Side chains at the interface of a minibinder and a Campylobacterales host attachment protein

An isoleucine lies among acidic residues on a helix of the target, the host attachment protein from Campylobacterales. A 67-residue minibinder lays two helices across this patch and the loop beside it. The structures and binding effects described here may be plausible, but all are computed and none is measured.

Target sequence: MKVGNIVILANLGELKVYEAMPRDLEAEAGLKPTNVKLDLVDEKCYSESHKKLHEMLTDQAGRFKGGSQGRGTFTQGSIGEKHTIEQEIEEDVLRELAKDISDIIIQKSAPAYLALPDMVCKRIVERISPDAKAKVVKTIEKDLIKVNKTELPDQF

Starting binder: SEKELIRAILIDKIQIVRSRIAYYKKAIALMQSKPMTEEDKELVEFIRKVIAHKEERLAETIAELNA

Modelled complex:
Amino acid sequence: MKVGNIVILANLGELKVYEAMPRDLEAEAGLKPTNVKLDLVDEKCYSESHKKLHEMLTDQAGRFKGGSQGRGTFTQGSIGEKHTIEQEIEEDVLRELAKDISDIIIQKSAPAYLALPDMVCKRIVERISPDAKAKVVKTIEKDLIKVNKTELPDQF
Amino acid sequence: SEKELIRAILIDKIQIVRSRIAYYKKAIALMQSKPMTEEDKELVEFIRKVIAHKEERLAETIAELNA
């Protein structure tokens, strides 16, 4: 990564944005643009409702089966049905996170490195806007939220 | 401009969040129009937490737009 790049770390409970800053005068002058340090420039905390959804998703994949909630054989999206509502909440959480990531990348207008938990990474990445996705340099399937900022460059 | 882009992003976000809040409030009303099991009551409380989160995000976004 180079000076001016961003690093976005997220899970369903938190999002952190780091900016790659010059580590020394040579990097600041453009002579060593890969000699960077990461500064935290933004963060978001999501509610306990997103944490509860994470618990549901780490459980077995059949947890929201429509058949156990619905009447008859159909699982379609009638408002007020439990399985439909649970699917909408799950979709909303993933869309909210993907939109926050997209908006940050577009607003910063900079190449981005992305780290997301393995069980939701692909689902979130597919929901990132095309313009933002074009700026993503690398995506890794790890929850790095608690990783110390000095260790983050080594993960990419 | 950058200011115009940020404003457009915030306005879009506000509209989306308001629509989702309306959906969940309607869902609660429909669930409560029928006899509810203990599981249904737990789901309503979970939906209320989802609404509360979205109302917080809405307030934050409106504050950012007006800054």

Each candidate alters the parent, meaning the best binder so far, and only a candidate that outranks the parent replaces it.

1. What does Glu2→His + Glu56→Arg do, given that neither glutamate has a steady contact with the target? Predicted binding is improved, and both changes carry forward. His2 rests against target Gln107, while Arg56 finds no lasting partner. The new contact may help, but the two changes cannot be credited separately.

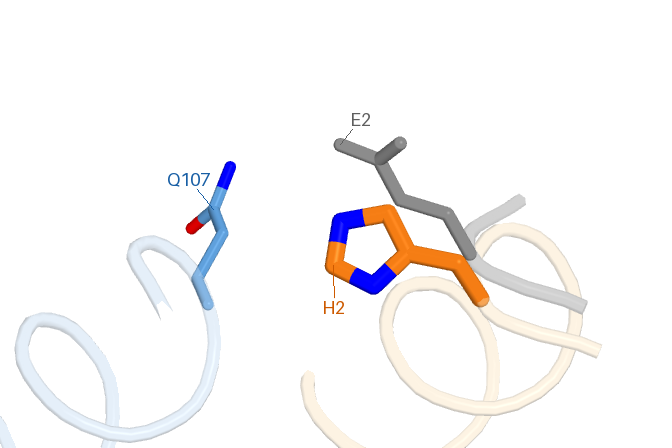
Glu2→His beside target Gln107, with the old side chain gray, the new one orange and target residues blue. In every panel, a dashed line is a polar contact in that particular model; the discussion ignores those that don't recur across predictions.

2. Binder Arg20 forms salt bridges with target Glu88 and Asp92, close to the like charge of Arg95. How does Arg20→Lys fare? The modelled interaction gets weaker. Lysine keeps only the Asp92 bridge, and binder His2, Leu5 and Ile9 lose their packing. Arginine's broad charged tip probably spans the two acids more easily.

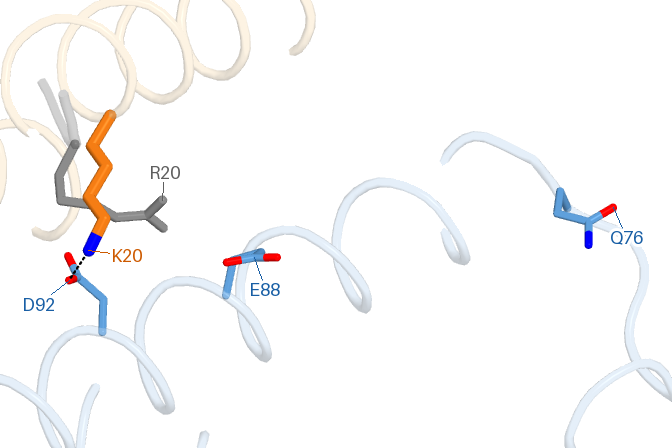
Arg20→Lys with target Gln76, Glu88 and Asp92.

3. What about Arg20→Tyr, facing the same two acids? The predicted loss is large, and the binder has no reliable placement. A bulky, neutral ring presumably cannot replace a positive charge here.

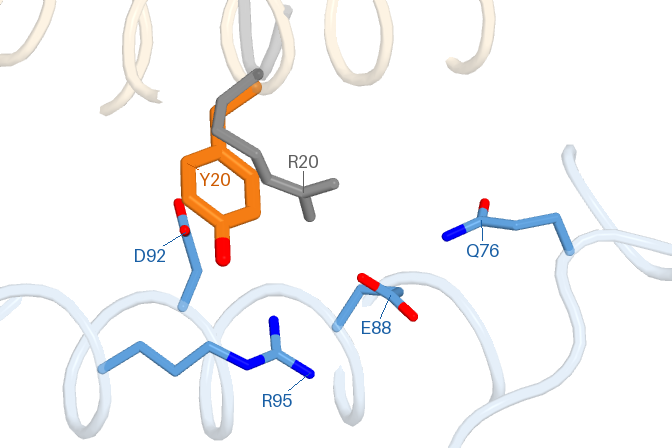
Arg20→Tyr laid onto the parent's pose, near target Glu88, Asp92 and Arg95.

4. In the binder's second helix, Val50 leans on target Ile89. What follows from Val50→Ile? It is computed to be favorable and enters the parent. Ile50 still meets Ile89, and binder Leu43 gains packing against target Glu86. The extra carbon may fill this nonpolar junction more snugly.

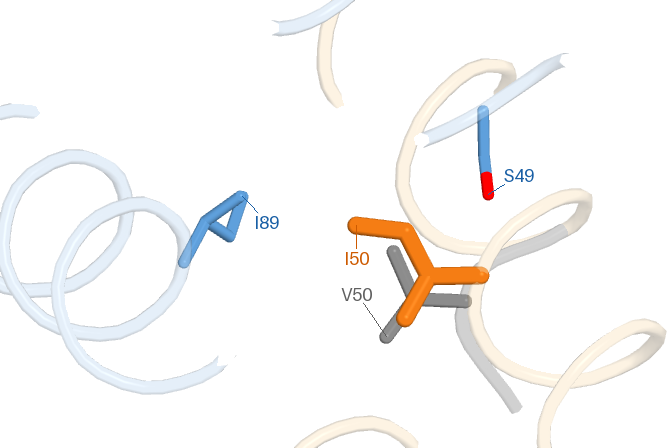
Val50→Ile with target Ser49 and Ile89.

5. Binder Lys13 pairs with target Asp100 and Asp103 but also lies near the target's positive Lys44. Which way does Lys13→Gly tip the balance? Predicted binding is sharply reduced. Glycine only grazes target Lys99. Losing a polar side chain that reaches the target is a likely cause, and glycine also tends to destabilize helices.

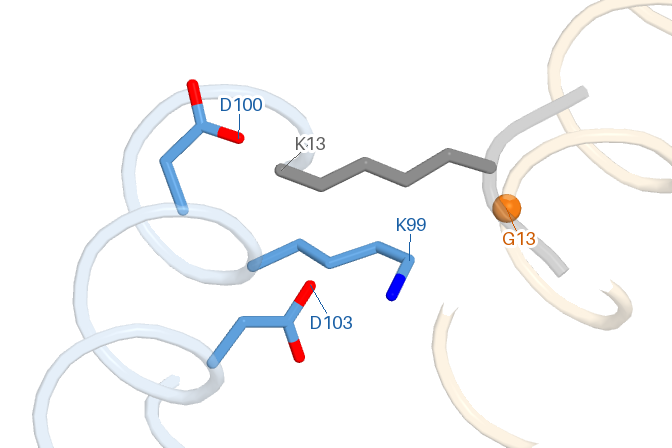
Lys13→Gly with target Lys99, Asp100 and Asp103.

6. Binder Ile50 meets target Ile89, while binder His53 lies against target Tyr46 and Ser47 and hydrogen-bonds to Glu96. What comes of Ile50→Asp + His53→Lys? The modelled interaction gets far weaker, with no trustworthy pose to inspect. Putting a charge against Ile89 is probably costly, though either change could be responsible.

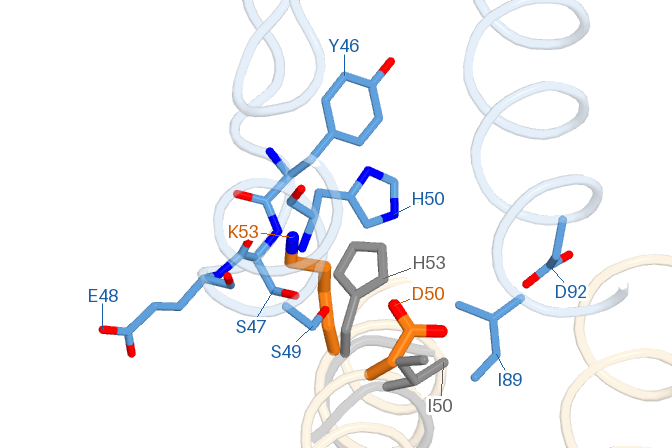
Ile50→Asp + His53→Lys laid onto the parent's pose, near target Tyr46, Ser47 and Ile89.

7. How does Ile9→Val + Leu30→Tyr compare with a parent whose Ile9 contacts target Asp103 and Gln107, and whose Leu30 skims target Gly80? It brings a predicted loss. Tyr30 settles against target Ile79 and Gly80, but Val9 merely brushes target Lys99. Binder Tyr24 gains a hydrogen bond, while His2 loses its packing and Asp12 and Lys13 lose their bridges to target Lys99 and Asp100. Loosening the early turns of the first helix may outweigh the additions farther along.

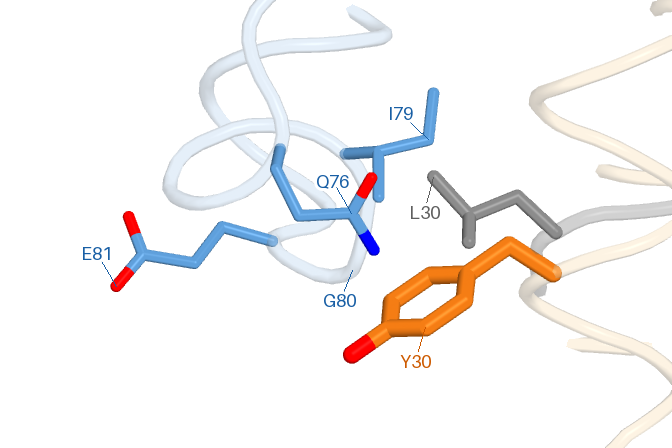
Leu30→Tyr with target Ile79, Gly80 and Glu81.

8. Binder Ile6 touches target Gln107, and binder Arg20 bridges to target Glu88. Where does Ile6→Thr + Arg20→Asn lead? The pair is computed to be strongly unfavorable, and the binder's position becomes uncertain. This fits the other replacements of Arg20, although threonine may share the blame.

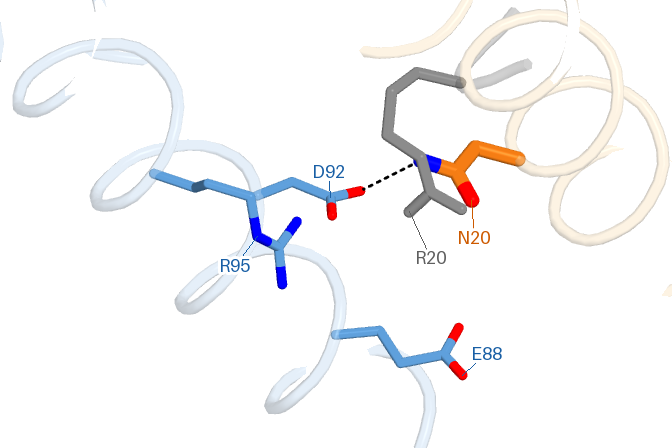
Arg20→Asn with target Glu88, Asp92 and Arg95.

9. Binder Lys49 hardly reaches target Ser49. What happens when Lys49→Asp reverses its charge? The modelled interaction gets stronger, making this candidate the parent. Asp49 hydrogen-bonds to target Ser47 and Ser49 and to the backbone of Glu48 and Ser49. Binder Phe46, Ile50 and His53 gain contacts nearby. A short carboxylate probably suits the start of this target helix, where backbone NH groups tend to be available.

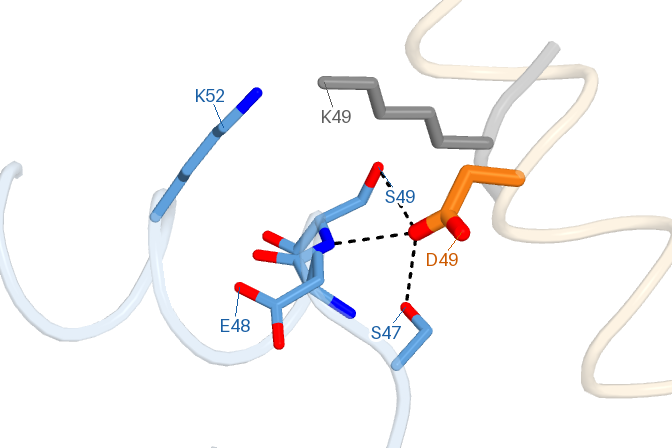
Lys49→Asp with target Ser47, Glu48, Ser49 and Lys52.

10. Binder Phe46 nestles among target Ser49, Lys52 and Ile89. What is the effect of adding a hydroxyl through Phe46→Tyr? Predicted binding is reduced. Tyrosine keeps those contacts and adds a hydrogen bond to the Ser49 backbone, but binder Ile47, Asp49 and His53 lose contacts with target Ile89, Glu48 and His50, respectively. Making room for the hydroxyl may shift the helix.

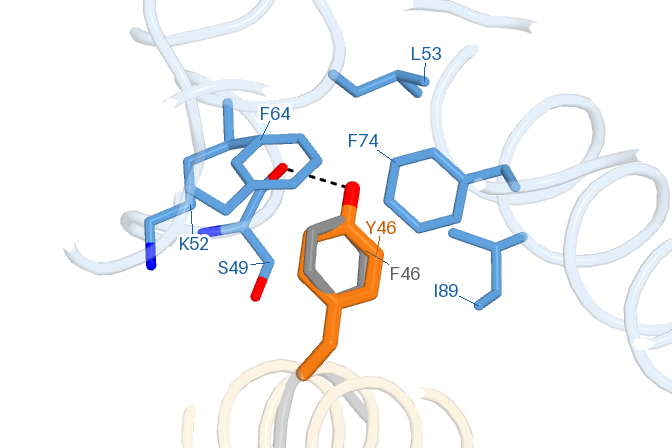
Phe46→Tyr among target Ser49, Lys52, Leu53 and Ile89.

11. With binder Ile9 resting on target Asp103, does Ile9→Met make a difference? Predicted binding is essentially unchanged, so isoleucine stays. Methionine reaches target Ile106 as well as Asp103, and binder Ile6 regains target Gln107. These added contacts bring no evident benefit.

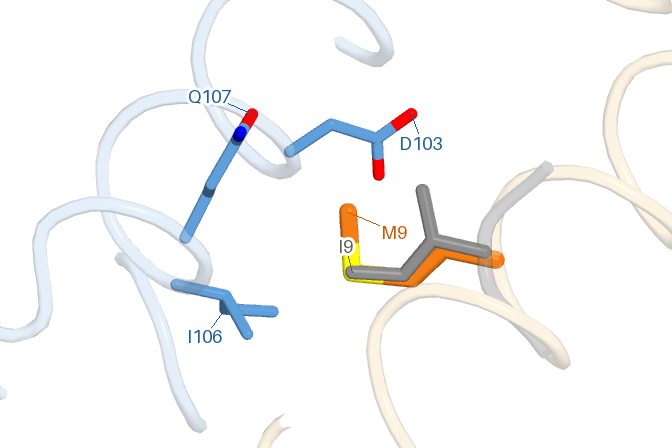
Ile9→Met with target Asp103, Ile106 and Gln107.

12. Binder Asp12 forms a salt bridge with target Lys99, while binder Val17 has no steady partner. How does Asp12→Gln + Val17→Phe turn out? The result is a predicted gain, and the parent takes both changes. Gln12 lies along Lys99 and hydrogen-bonds to it, while Phe17 just reaches target Glu96. Glutamine's greater length and helix preference could help, but its share cannot be separated from phenylalanine's.

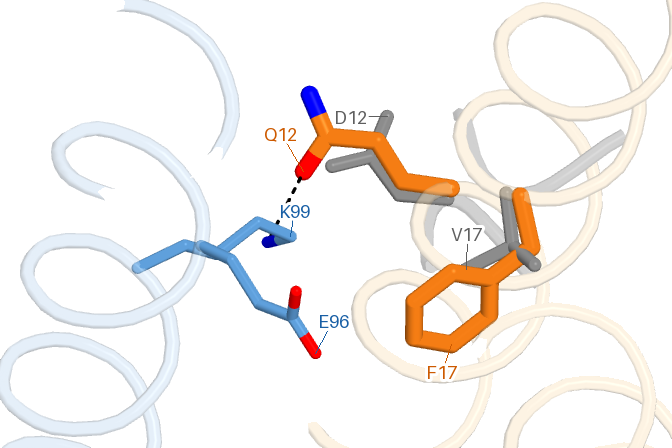
Asp12→Gln + Val17→Phe with target Glu96 and Lys99.

13. Binder Lys13 now bridges to target Asp100, and Thr37 in the binder's loop brushes target Lys82. What does Lys13→Asn + Thr37→Trp yield? The modelled interaction stays about level, and neither change is kept. Asn13 hydrogen-bonds to target Lys99 and Asp103, while Trp37 makes no stable contact. Unlike glycine, asparagine may offer enough polar bonding to stand in for the salt bridge.

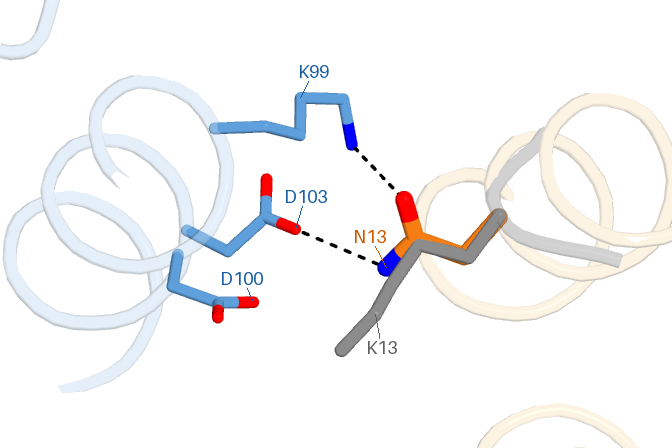
Lys13→Asn with target Lys99, Asp100 and Asp103.

14. Binder Arg57 pairs with target Glu96 and Asp100, near the target's Lys44. How is Arg57→Lys received? Predicted binding is about the same, and arginine remains. Lysine gives up both bridges and only skims target Cys45. At target Gln107, binder Ile9 gains packing as His2 loses a hydrogen bond. The contacts do not readily explain this tolerance.

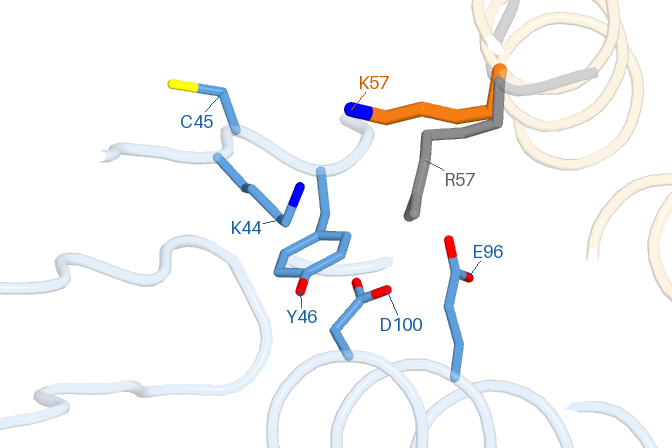
Arg57→Lys with target Lys44, Cys45, Glu96 and Asp100.

15. Binder Tyr24 covers target Ile89 and Asp92 and hydrogen-bonds to the latter. What if Tyr24→Phe removes the hydroxyl? The change is computed to be roughly neutral and is not retained. Phenylalanine covers the same residues, suggesting that the ring matters more than the hydrogen bond.

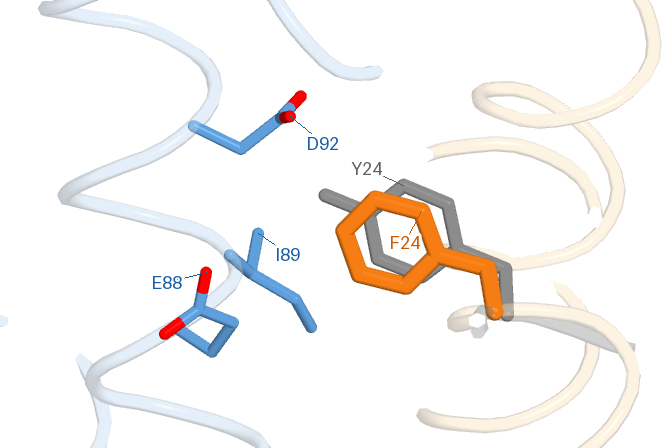
Tyr24→Phe with target Glu88, Ile89 and Asp92.

16. Binder Ile50 touches target Ser49 and Ile89, and binder His53 meets target Tyr46, Ser47, His50 and Glu96. How do the smaller side chains of Ile50→Ser + His53→Asn perform? Predicted binding is greatly reduced, and no dependable pose emerges. Lost packing could explain both this candidate and the charged pair tried here, though neither isolates one position.

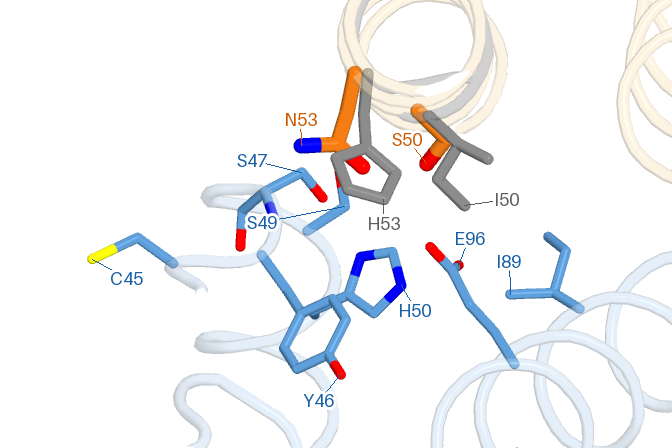
Ile50→Ser + His53→Asn laid onto the parent's pose, near target Tyr46, Ser49, Ile89 and Glu96.

17. Binder Ile47 also sits against target Ile89. What does Ile47→Trp bring? A large predicted loss follows, leaving the arrangement of the complex unresolved. The indole ring is probably too big for the space.

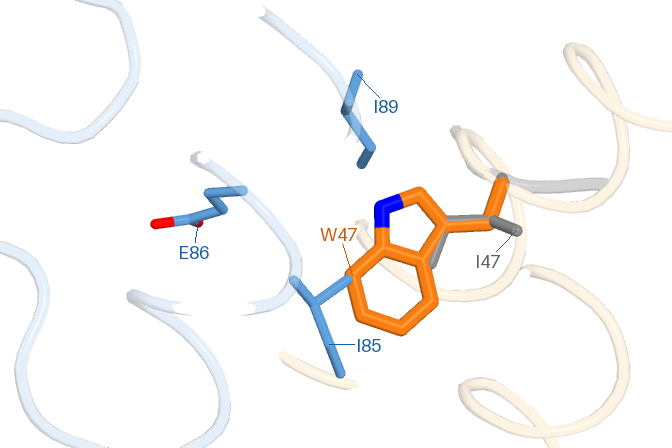
Ile47→Trp laid onto the parent's pose, near target Ile85, Glu86 and Ile89.

The best design overall is candidate 12, which carries Glu2→His + Asp12→Gln + Val17→Phe + Lys49→Asp + Val50→Ile + Glu56→Arg. Its predicted binding is greatly improved over the start, and its interface is modelled with confidence.

Final binder: SHKELIRAILIQKIQIFRSRIAYYKKAIALMQSKPMTEEDKELVEFIRDIIAHKERRLAETIAELNA

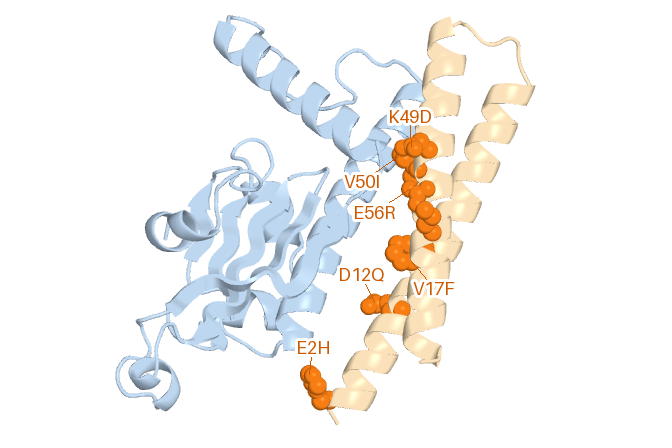
The final complex, with the target pale blue, the binder pale orange and side chains that differ from the start as orange spheres.

The predictions favor a closely fitted nonpolar cluster around target Ile89, built from binder Phe46, Ile47, Ile50 and a tyrosine or phenylalanine at position 24. Around it, they favor Arg20 facing target Glu88 and Asp92, and Asp49 bonding to the target's Ser47 to Ser49 stretch. Binder His53, Gln12 and His2 add polar contacts, though each is tested only alongside another change. Position 13 appears to need a polar side chain that reaches the target, while methionine at 9 and lysine at 57 are tolerated.

The predictions argue against replacing Arg20, even with lysine, and against glycine at 13, tyrosine at 46, tryptophan at 47, or trading Ile50 and His53 together for charged or small polar residues. An added contact seems worthwhile only when its neighbors keep their fit.